Antibody substitutions against a Methylotenera carrier domain protein

The target, a carrier domain-containing protein from Methylotenera sp., or possibly one domain of it: MGLDIIEFVMAAEKEFGLQLPDNEVSFITTVGEFTNLIHQKLLAKYGLTPCPSNDAVFDKIKALLVKEQGLSASEIQRTSRFVQDLQMD

The starting antibody Fv: VH: QVQLVQSGAEVKKPGASVKVSCKASGYTSGISTISWVRQAPGQGIEWMGWIATDNGLTNYAQKVQGRVTMTTDRSTSTAYMDLRSLRSDDTAVYYCARETETYDDSSGTYYYDEVWGQGTTVTVSS VL: DVVMTQSPLSLPVTLGQPASISCRSSQSAPEWLRDLSKNWFQQRPGQSPRRLIYKLSNRDSGVPDRFSGSGSGTDFTLKISRVEAEDVGFYYCMQTQEVPYTFGGGTKVEIK

This is the structural model for those sequences.
């Protein structure tokens, strides 16, 4: 993984209070896939009652990408690939 | 609507174990969690743990860690709470509760429902 | 553990009048979890608990719209706009910001 992606993953770990092992992150290529991983980890840690919906997690991930990487919110879709579409390396 | 029916009252001696069942009726789709709580006579409510029904992942209160096992049987739609090494201060009504997240395609939003069992009285006395 | 402090402990009310119950958590939660971790339950005499409010202000299925939740920071409130006879019982707040999940000590609502 490139430095931009590593920094984003670390920011996400801090934001959500999660640990994201490299072996789980290394196969993820799209924002949607990352959203699903975060959502799954939140369910595992906190259970259903406090866990936001998958859509709410996506919105938070999008906000974090805008903040941390200077991306435009309009260019971020669930199908957006971190490397090929958002030019993170 | 989902209903939860728990097993009947139990009287146990200290050091024994109890296994309380919680059977769901009615079909649901989506993500579900079964929580277990207890309420000692005349007291408030104490959370014991939860189990995720899709993968069996559990999270227990530290106070009961090592003495409790929560399981599910998808074929019978039944959750179980097994509490071992019983003490007199385990005397309580034990409740299961099931929360389900459902995505409503027509509104494009998620909603959450929670249903409780009727409670199971467990009495631990010498 | 996060301690949930409710007030009042006893709340005598007049039918048709509003009622309000407050809850305070002993620890703040991260911003994203703050509202999501706040819940209210009702337990009528001789019955199981029933969730009224989840994620600070959302009514659970079948809960009348006279019940509402709100709050900010570590403080949150359950309001009943017009108390009805079936509202008698105990009310508990609950946090799910960290394990073990904890309930408040309860507020007894009774008709005076």
């Amino acid at each position: 993984m490139g430095l931009d992606i590593i920094e984003f993953v670390m920011a996400a770990e801090k934001e959500f209070g999660l640990q994201l092992p490299d072996n789980e992150v290394s196969f993820i290529t799209t924002v949607g896939e990352f959203t699903n991983l975060i959502h799954q980890k939140l369910l595992a840690k906190y259970g259903l009652t406090p866990c936001p919906s998958n859509d709410a997690v996506f919105d938070k991930i999008k906000a974090l990408l805008v903040k941390e990487q200077g991306l435009s919110a309009s260019e971020i879709q669930r199908t957006s690939r971190f490397v090929q579409d958002l030019q993170m390396d | 609507q989902v209903q939860l029916v728990q097993s009947g009252a139990e009287v146990k001696k200290p050091g024994a174990s109890v296994k309380v069942s919680c059977k769901a009726s009615g079909y649901t789709s989506g993500i579900s969690t079964i929580s277990w709580v207890r309420q000692a006579p005349g007291q408030g409510i104490e959370w014991m743990g939860w189990i995720a029904t899709d993968n069996g992942l559990t999270n227990y209160a530290q106070k009961v860690q090592g003495r409790v096992t929560m399981t599910t049987d998808r074929s019978t739609s039944t959750a179980y709470m097994d509490l071992r090494s019983l003490r007199s201060d385990d005397t309580a009504v034990y409740y299961c509760a099931r929360e389900t997240e459902t995505y409503d395609d027509s509104s494009g939003t998620y909603y959450y429902d929670e249903v409780w069992g009727q409670g199971t009285t467990v009495t631990v006395s010498s | 553990d996060v301690v949930m402090t409710q007030s009042p402990l006893s709340l005598p009310v007049t039918l048709g009048q509003p009622a309000s119950i407050s809850c305070r958590s002993s620890q703040s939660a991260p911003e994203w979890l703050r509202d999501l971790s706040k819940n209210w339950f009702q337990q009528r005499p001789g019955q199981s608990p029933r969730r009224l409010i989840y994620k600070l202000s959302n009514r659970d299925s079948g809960v009348p719209d006279r019940f509402s939740g709100s709050g900010s920071g570590t403080d949150f409130t359950l309001k009943i706009s017009r108390v009805e006879a079936e509202d008698v019982g105990f009310y508990y707040c609950m946090q799910t910001q960290e394990v073990p999940y904890t309930f408040g000590g309860g507020t007894k609502v009774e008709i005076k």

The site centers on the target's Gly47–Ser53 loop and nearby helical residues, including Phe16 and Leu42–Tyr46. Antibody residues are marked VH or VL, unmarked residues are the target's, and numbering is sequential along each chain. All structures and effects on binding are computational predictions, not measurements. Each design is built on and compared with the best so far, called the parent.

1. Q: VH Trp50 rests against Ala44 and Gly47, while VL Asn39 grazes Thr49. What follows from changing VH tryptophan 50 to leucine and VL asparagine 39 to tryptophan? A: Predicted affinity falls sharply, and the parent stays. No reliable pose emerges. Lost ring packing or crowding by the new tryptophan could be responsible.

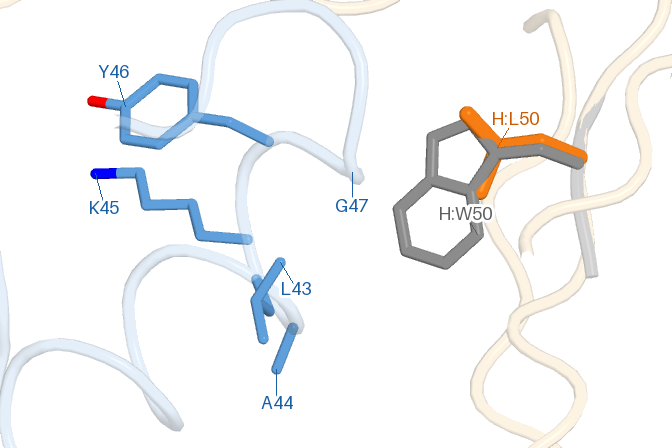
VH tryptophan 50 to leucine, overlaid on the parent's pose beside Leu43–Gly47, with the old side chain gray, the new orange and target residues blue. Here and below, any dashes link polar atoms that lie close in one sampled model; the text counts only contacts that most of the models share.

2. Q: VH Ser32 brushes Leu48, and VH Leu57 lies against Ala44. What about VH serine 32 to valine with VH leucine 57 to glutamine? A: This design ranks lower and is dropped. Its placement on the target is uncertain, so contacts cannot explain the result.

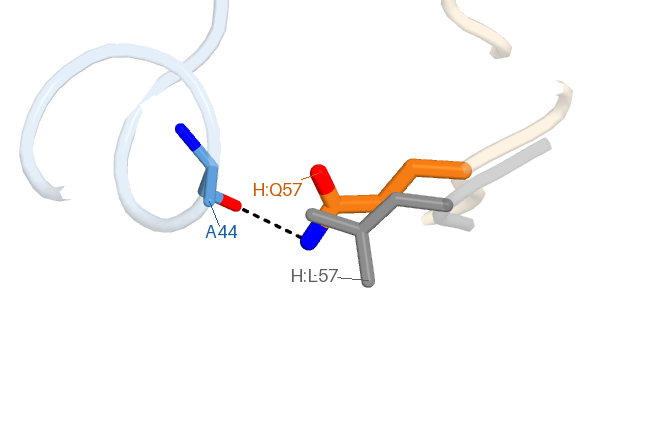
VH leucine 57 to glutamine, beside Ala44.

3. Q: VL Tyr101 hydrogen-bonds to the Tyr46 backbone. What does VL tyrosine 101 to arginine do? A: The design is predicted to bind more tightly and becomes the parent. Arginine keeps the bond, although VH Ile31 and VH Tyr112 leave Leu48 and VH Leu57 leaves Ala44. A flexible, charged donor may suit this backbone better.

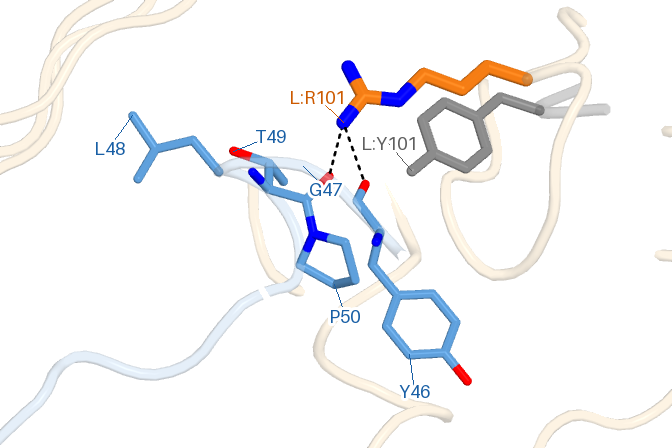
VL tyrosine 101 to arginine, with Tyr46–Pro50.

4. Q: VH Glu99 contacts Leu48 and Thr49, hydrogen-bonding to the latter, and VL Leu36 meets Pro50 and Pro52. How do VH glutamate 99 to aspartate and VL leucine 36 to isoleucine fare? A: Predicted affinity falls, and neither is kept. VH Asp99 retains the bond but loses Thr49 packing, and VL Ile36 loses Pro52. Reduced reach may outweigh contacts gained elsewhere, but the two effects are not separated.

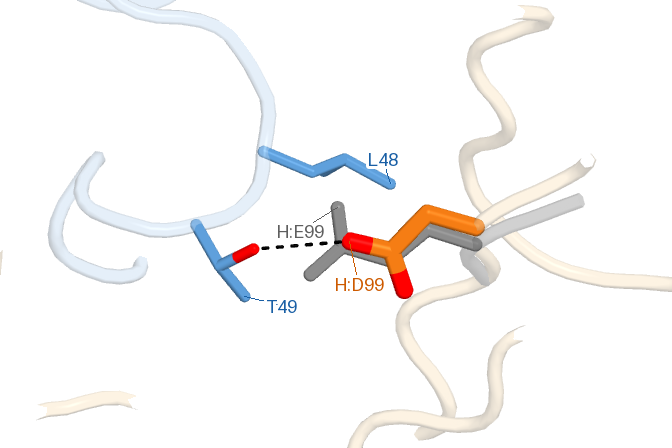
VH glutamate 99 to aspartate, with Leu48 and Thr49.

5. Q: VL Ser37 only skims Pro50. What comes of VL serine 37 to aspartate? A: The design is expected to be a weaker binder and is set aside. Aspartate finds no lasting target partner, so it may disturb its own loop without compensation.

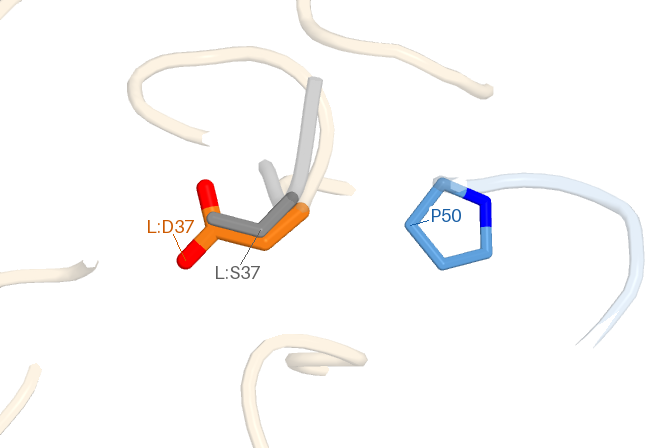
VL serine 37 to aspartate, near Pro50.

6. Q: VL Trp32 nestles among Phe16, Leu42, Tyr46 and Pro52, and VL Leu36 meets Pro50 and Pro52. What about VL tryptophan 32 to phenylalanine with VL leucine 36 to isoleucine? A: The pair ranks lower, leaving the parent in place. Both positions lose Pro52 while keeping their other partners, and VH Tyr110 loses Asp55. Thinner packing may be the cost, despite gains around Leu48 and Thr49.

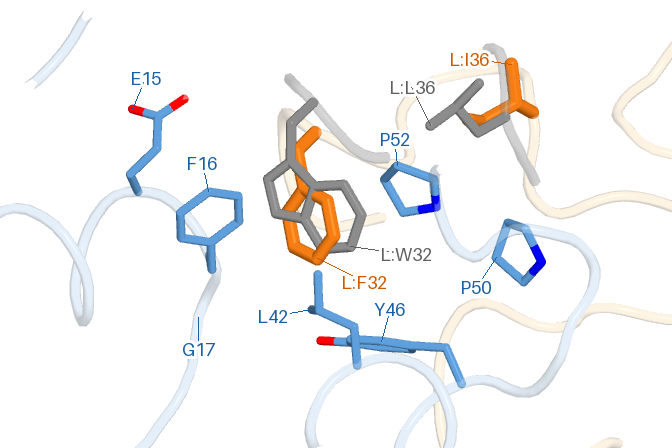
VL tryptophan 32 to phenylalanine and VL leucine 36 to isoleucine, with Phe16, Leu42, Tyr46, Pro50 and Pro52.

7. Q: How does VL serine 37 to glycine fare, given serine's marginal contact with Pro50? A: It is predicted to destabilize the complex and is dropped. Glycine still grazes Pro50, but VL Leu33 loses Tyr46. Since aspartate also ranks lower, serine may help shape this antibody loop.

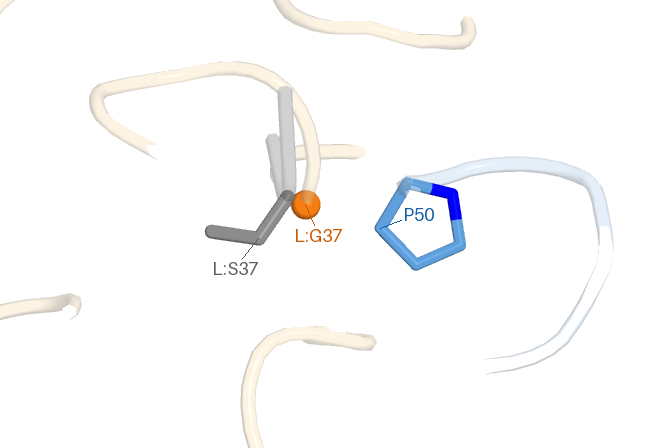
VL serine 37 to glycine, near Pro50.

8. Q: VL Leu36 sits against Pro50 and Pro52. What does VL leucine 36 to phenylalanine do? A: Predicted affinity is about level, and the parent stays. The ring meets the same prolines, so its extra bulk apparently adds little.

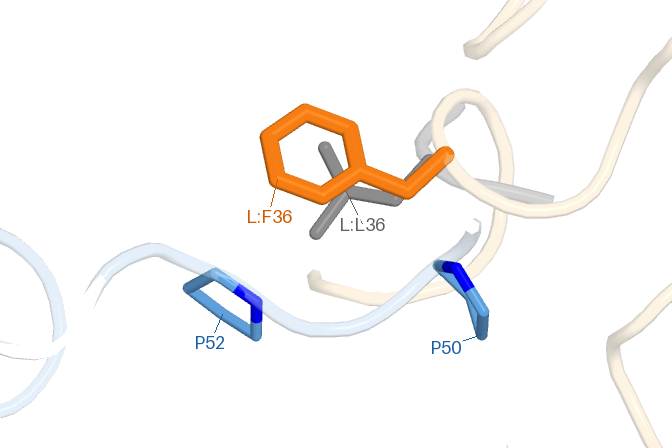
VL leucine 36 to phenylalanine, with Pro50 and Pro52.

9. Q: VL Trp32 contacts Phe16, Leu42, Tyr46 and Pro52. What follows from VL tryptophan 32 to aspartate? A: The design is predicted to bind far more weakly and is discarded. There is no dependable pose, but a small charged group is probably a poor cover for this hydrophobic patch.

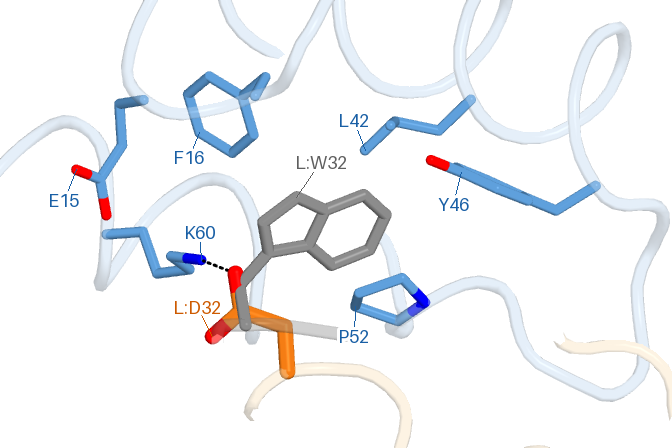
VL tryptophan 32 to aspartate, with Phe16, Leu42, Tyr46 and Pro52.

10. Q: VH Ala52 has no consistent target contact. What about VH alanine 52 to phenylalanine? A: Predicted affinity rises, making this the parent. The ring reaches Leu43 and Gly47, VH Trp50 trades Ala44 for Lys45 and Tyr46, and VH Ile31 regains Leu48. Phenylalanine probably buries nonpolar surface beyond alanine's reach.

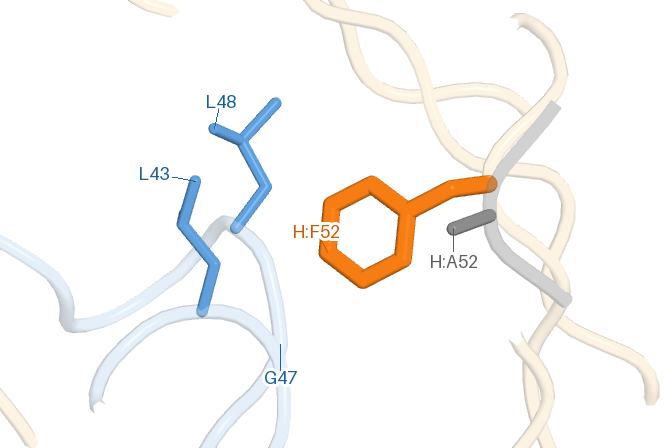
VH alanine 52 to phenylalanine, with Leu43, Gly47 and Leu48.

11. Q: In this parent, VL Arg101 hydrogen-bonds to the backbone at Tyr46 and Thr49. What does VL arginine 101 to phenylalanine do? A: A weaker binder is expected, so arginine stays. Phenylalanine merely brushes Tyr46, and VH Tyr110 loses its bond to Asp55. The likely problem is that the ring has no hydrogen-bond donor.

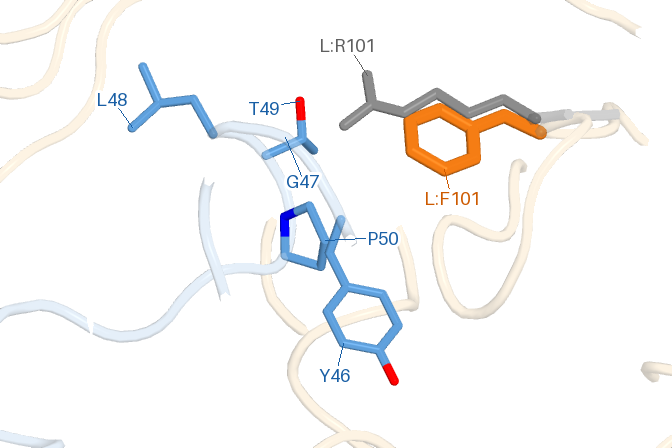
VL arginine 101 to phenylalanine, with Tyr46–Pro50.

12. Q: VL Trp32 now hydrogen-bonds to the Glu15 backbone and contacts Leu42, Tyr46 and Pro52, while VL Leu36 grazes Thr49 and Pro50. How do VL tryptophan 32 to phenylalanine and VL leucine 36 to aspartate fare? A: Together they are predicted to stabilize the complex, and both carry forward. VL Phe32 covers Phe16, Leu42 and Tyr46, and VL Asp36 meets Pro50. VL Pro30 gains Tyr46 and VL Lys55 gains Thr49, suggesting a resettled interface, though some other Thr49 contacts go. Neither substitution earns sole credit, and design 6, which also has VL Phe32, comes from a different parent.

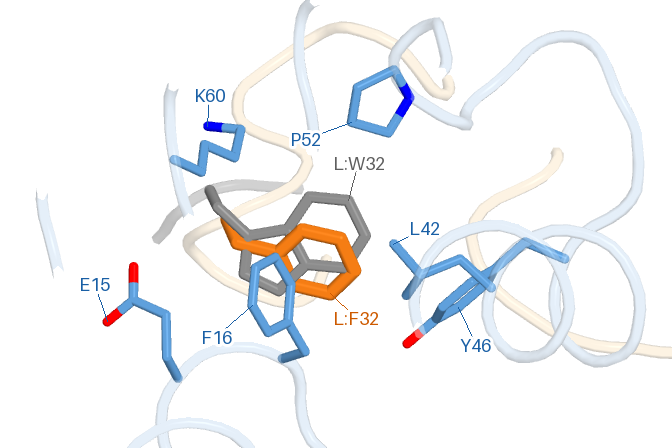
VL tryptophan 32 to phenylalanine, with Glu15, Phe16, Leu42, Tyr46 and Pro52.

13. Q: VH Glu99 lies against Leu48 and Thr49 and hydrogen-bonds to Thr49. What does VH glutamate 99 to aspartate do alone? A: It ranks about the same and is not adopted. The bond and Leu48 contact persist, so either acid seems adequate. This points tentatively to VL Ile36 as the liability in design 4, although the parents differ.

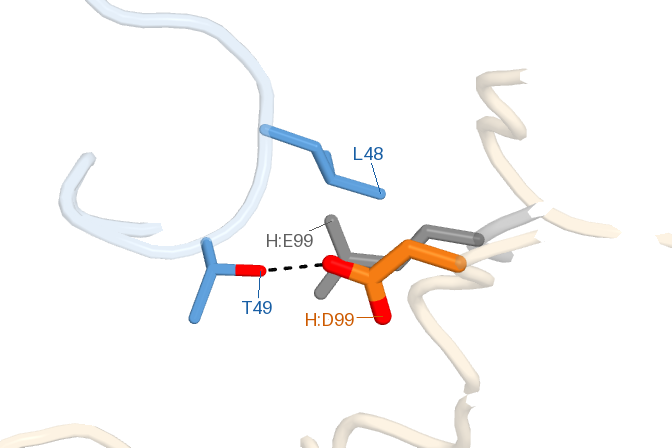
VH glutamate 99 to aspartate, beside Leu48 and Thr49.

14. Q: VH Thr53 has no regular target partner, while VH Glu99 engages Leu48 and Thr49. What about VH threonine 53 to isoleucine with VH glutamate 99 to aspartate? A: Predicted binding hardly changes, and the parent remains. Aspartate again bonds to Thr49, and isoleucine finds no steady contact, which probably limits its effect.

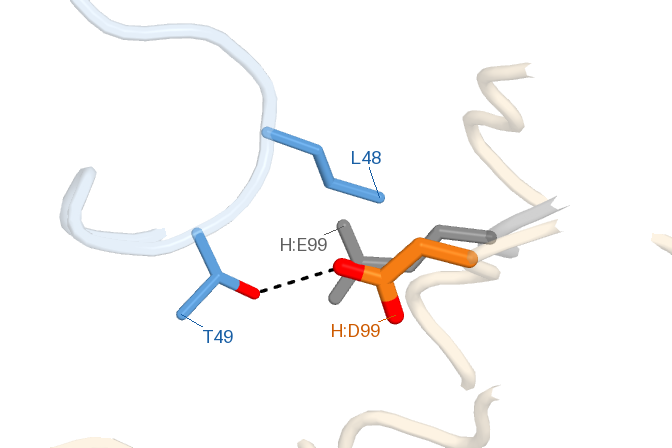
VH glutamate 99 to aspartate, shown with Leu48 and Thr49.

15. Q: VL Arg101 hydrogen-bonds to the Tyr46 backbone. What comes of VL arginine 101 to histidine? A: Similar affinity is expected, and arginine is retained. Histidine preserves the bond, supporting the value of a donor here. Tyrosine also makes it, however, so the bond alone cannot explain the ranking.

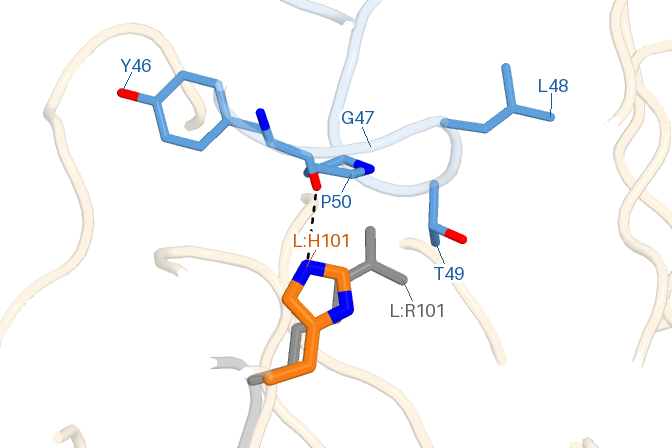
VL arginine 101 to histidine, with Tyr46–Pro50.

16. Q: VH Thr33 lightly touches Leu48, and VH Thr53 lacks a stable target contact. How do VH threonine 33 to serine and VH threonine 53 to isoleucine fare? A: The design ranks roughly level, so the parent stands. Serine still skims Leu48 and isoleucine stays unengaged, although VH Phe52 gains Leu48. Both substituted positions appear peripheral.

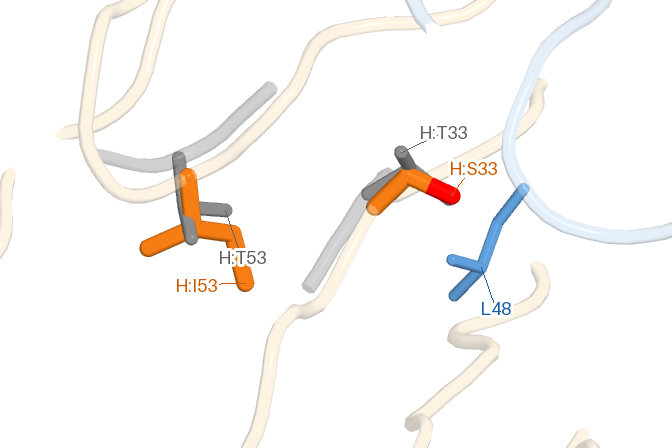
VH threonine 33 to serine and VH threonine 53 to isoleucine, with Leu48.

The best overall is design 12, which ranks far higher than the start and has a confidently predicted interface. It carries VH Phe52, VL Phe32, VL Asp36 and VL Arg101.

Its sequence: VH: QVQLVQSGAEVKKPGASVKVSCKASGYTSGISTISWVRQAPGQGIEWMGWIFTDNGLTNYAQKVQGRVTMTTDRSTSTAYMDLRSLRSDDTAVYYCARETETYDDSSGTYYYDEVWGQGTTVTVSS VL: DVVMTQSPLSLPVTLGQPASISCRSSQSAPEFLRDDSKNWFQQRPGQSPRRLIYKLSNRDSGVPDRFSGSGSGTDFTLKISRVEAEDVGFYYCMQTQEVPRTFGGGTKVEIK

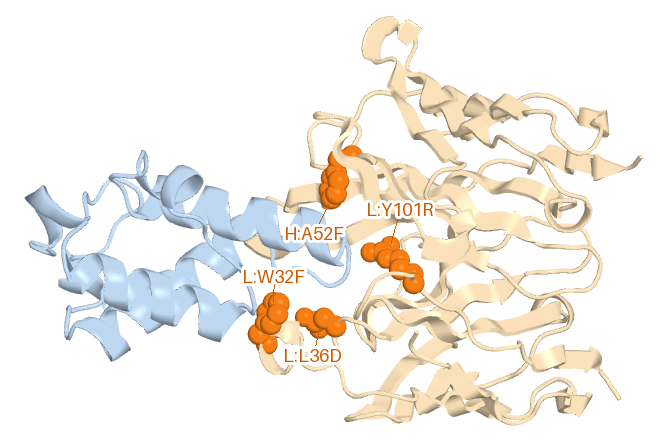
The final complex, with the target pale blue, the antibody pale orange and side chains that differ from the start as orange spheres.

The predictions favor aromatic cover for the target's helical surface: VL Phe32 over Phe16, Leu42 and Tyr46, VH Phe52 over Leu43 and Gly47, and VH Trp50 along Lys45–Gly47. Around the target loop they favor polar partners, with arginine or histidine at VL 101 bonding to the Tyr46 backbone and either acid at VH 99 bonding to Thr49. Serine is preferred at VL 37, while aspartate at VL 36 is supported only alongside VL Phe32.

They disfavor aspartate at VL 32, phenylalanine at VL 101, and aspartate or glycine at VL 37. VL Ile36 and the substitutions in designs 1 and 2 also warrant caution, though they appear only in pairs.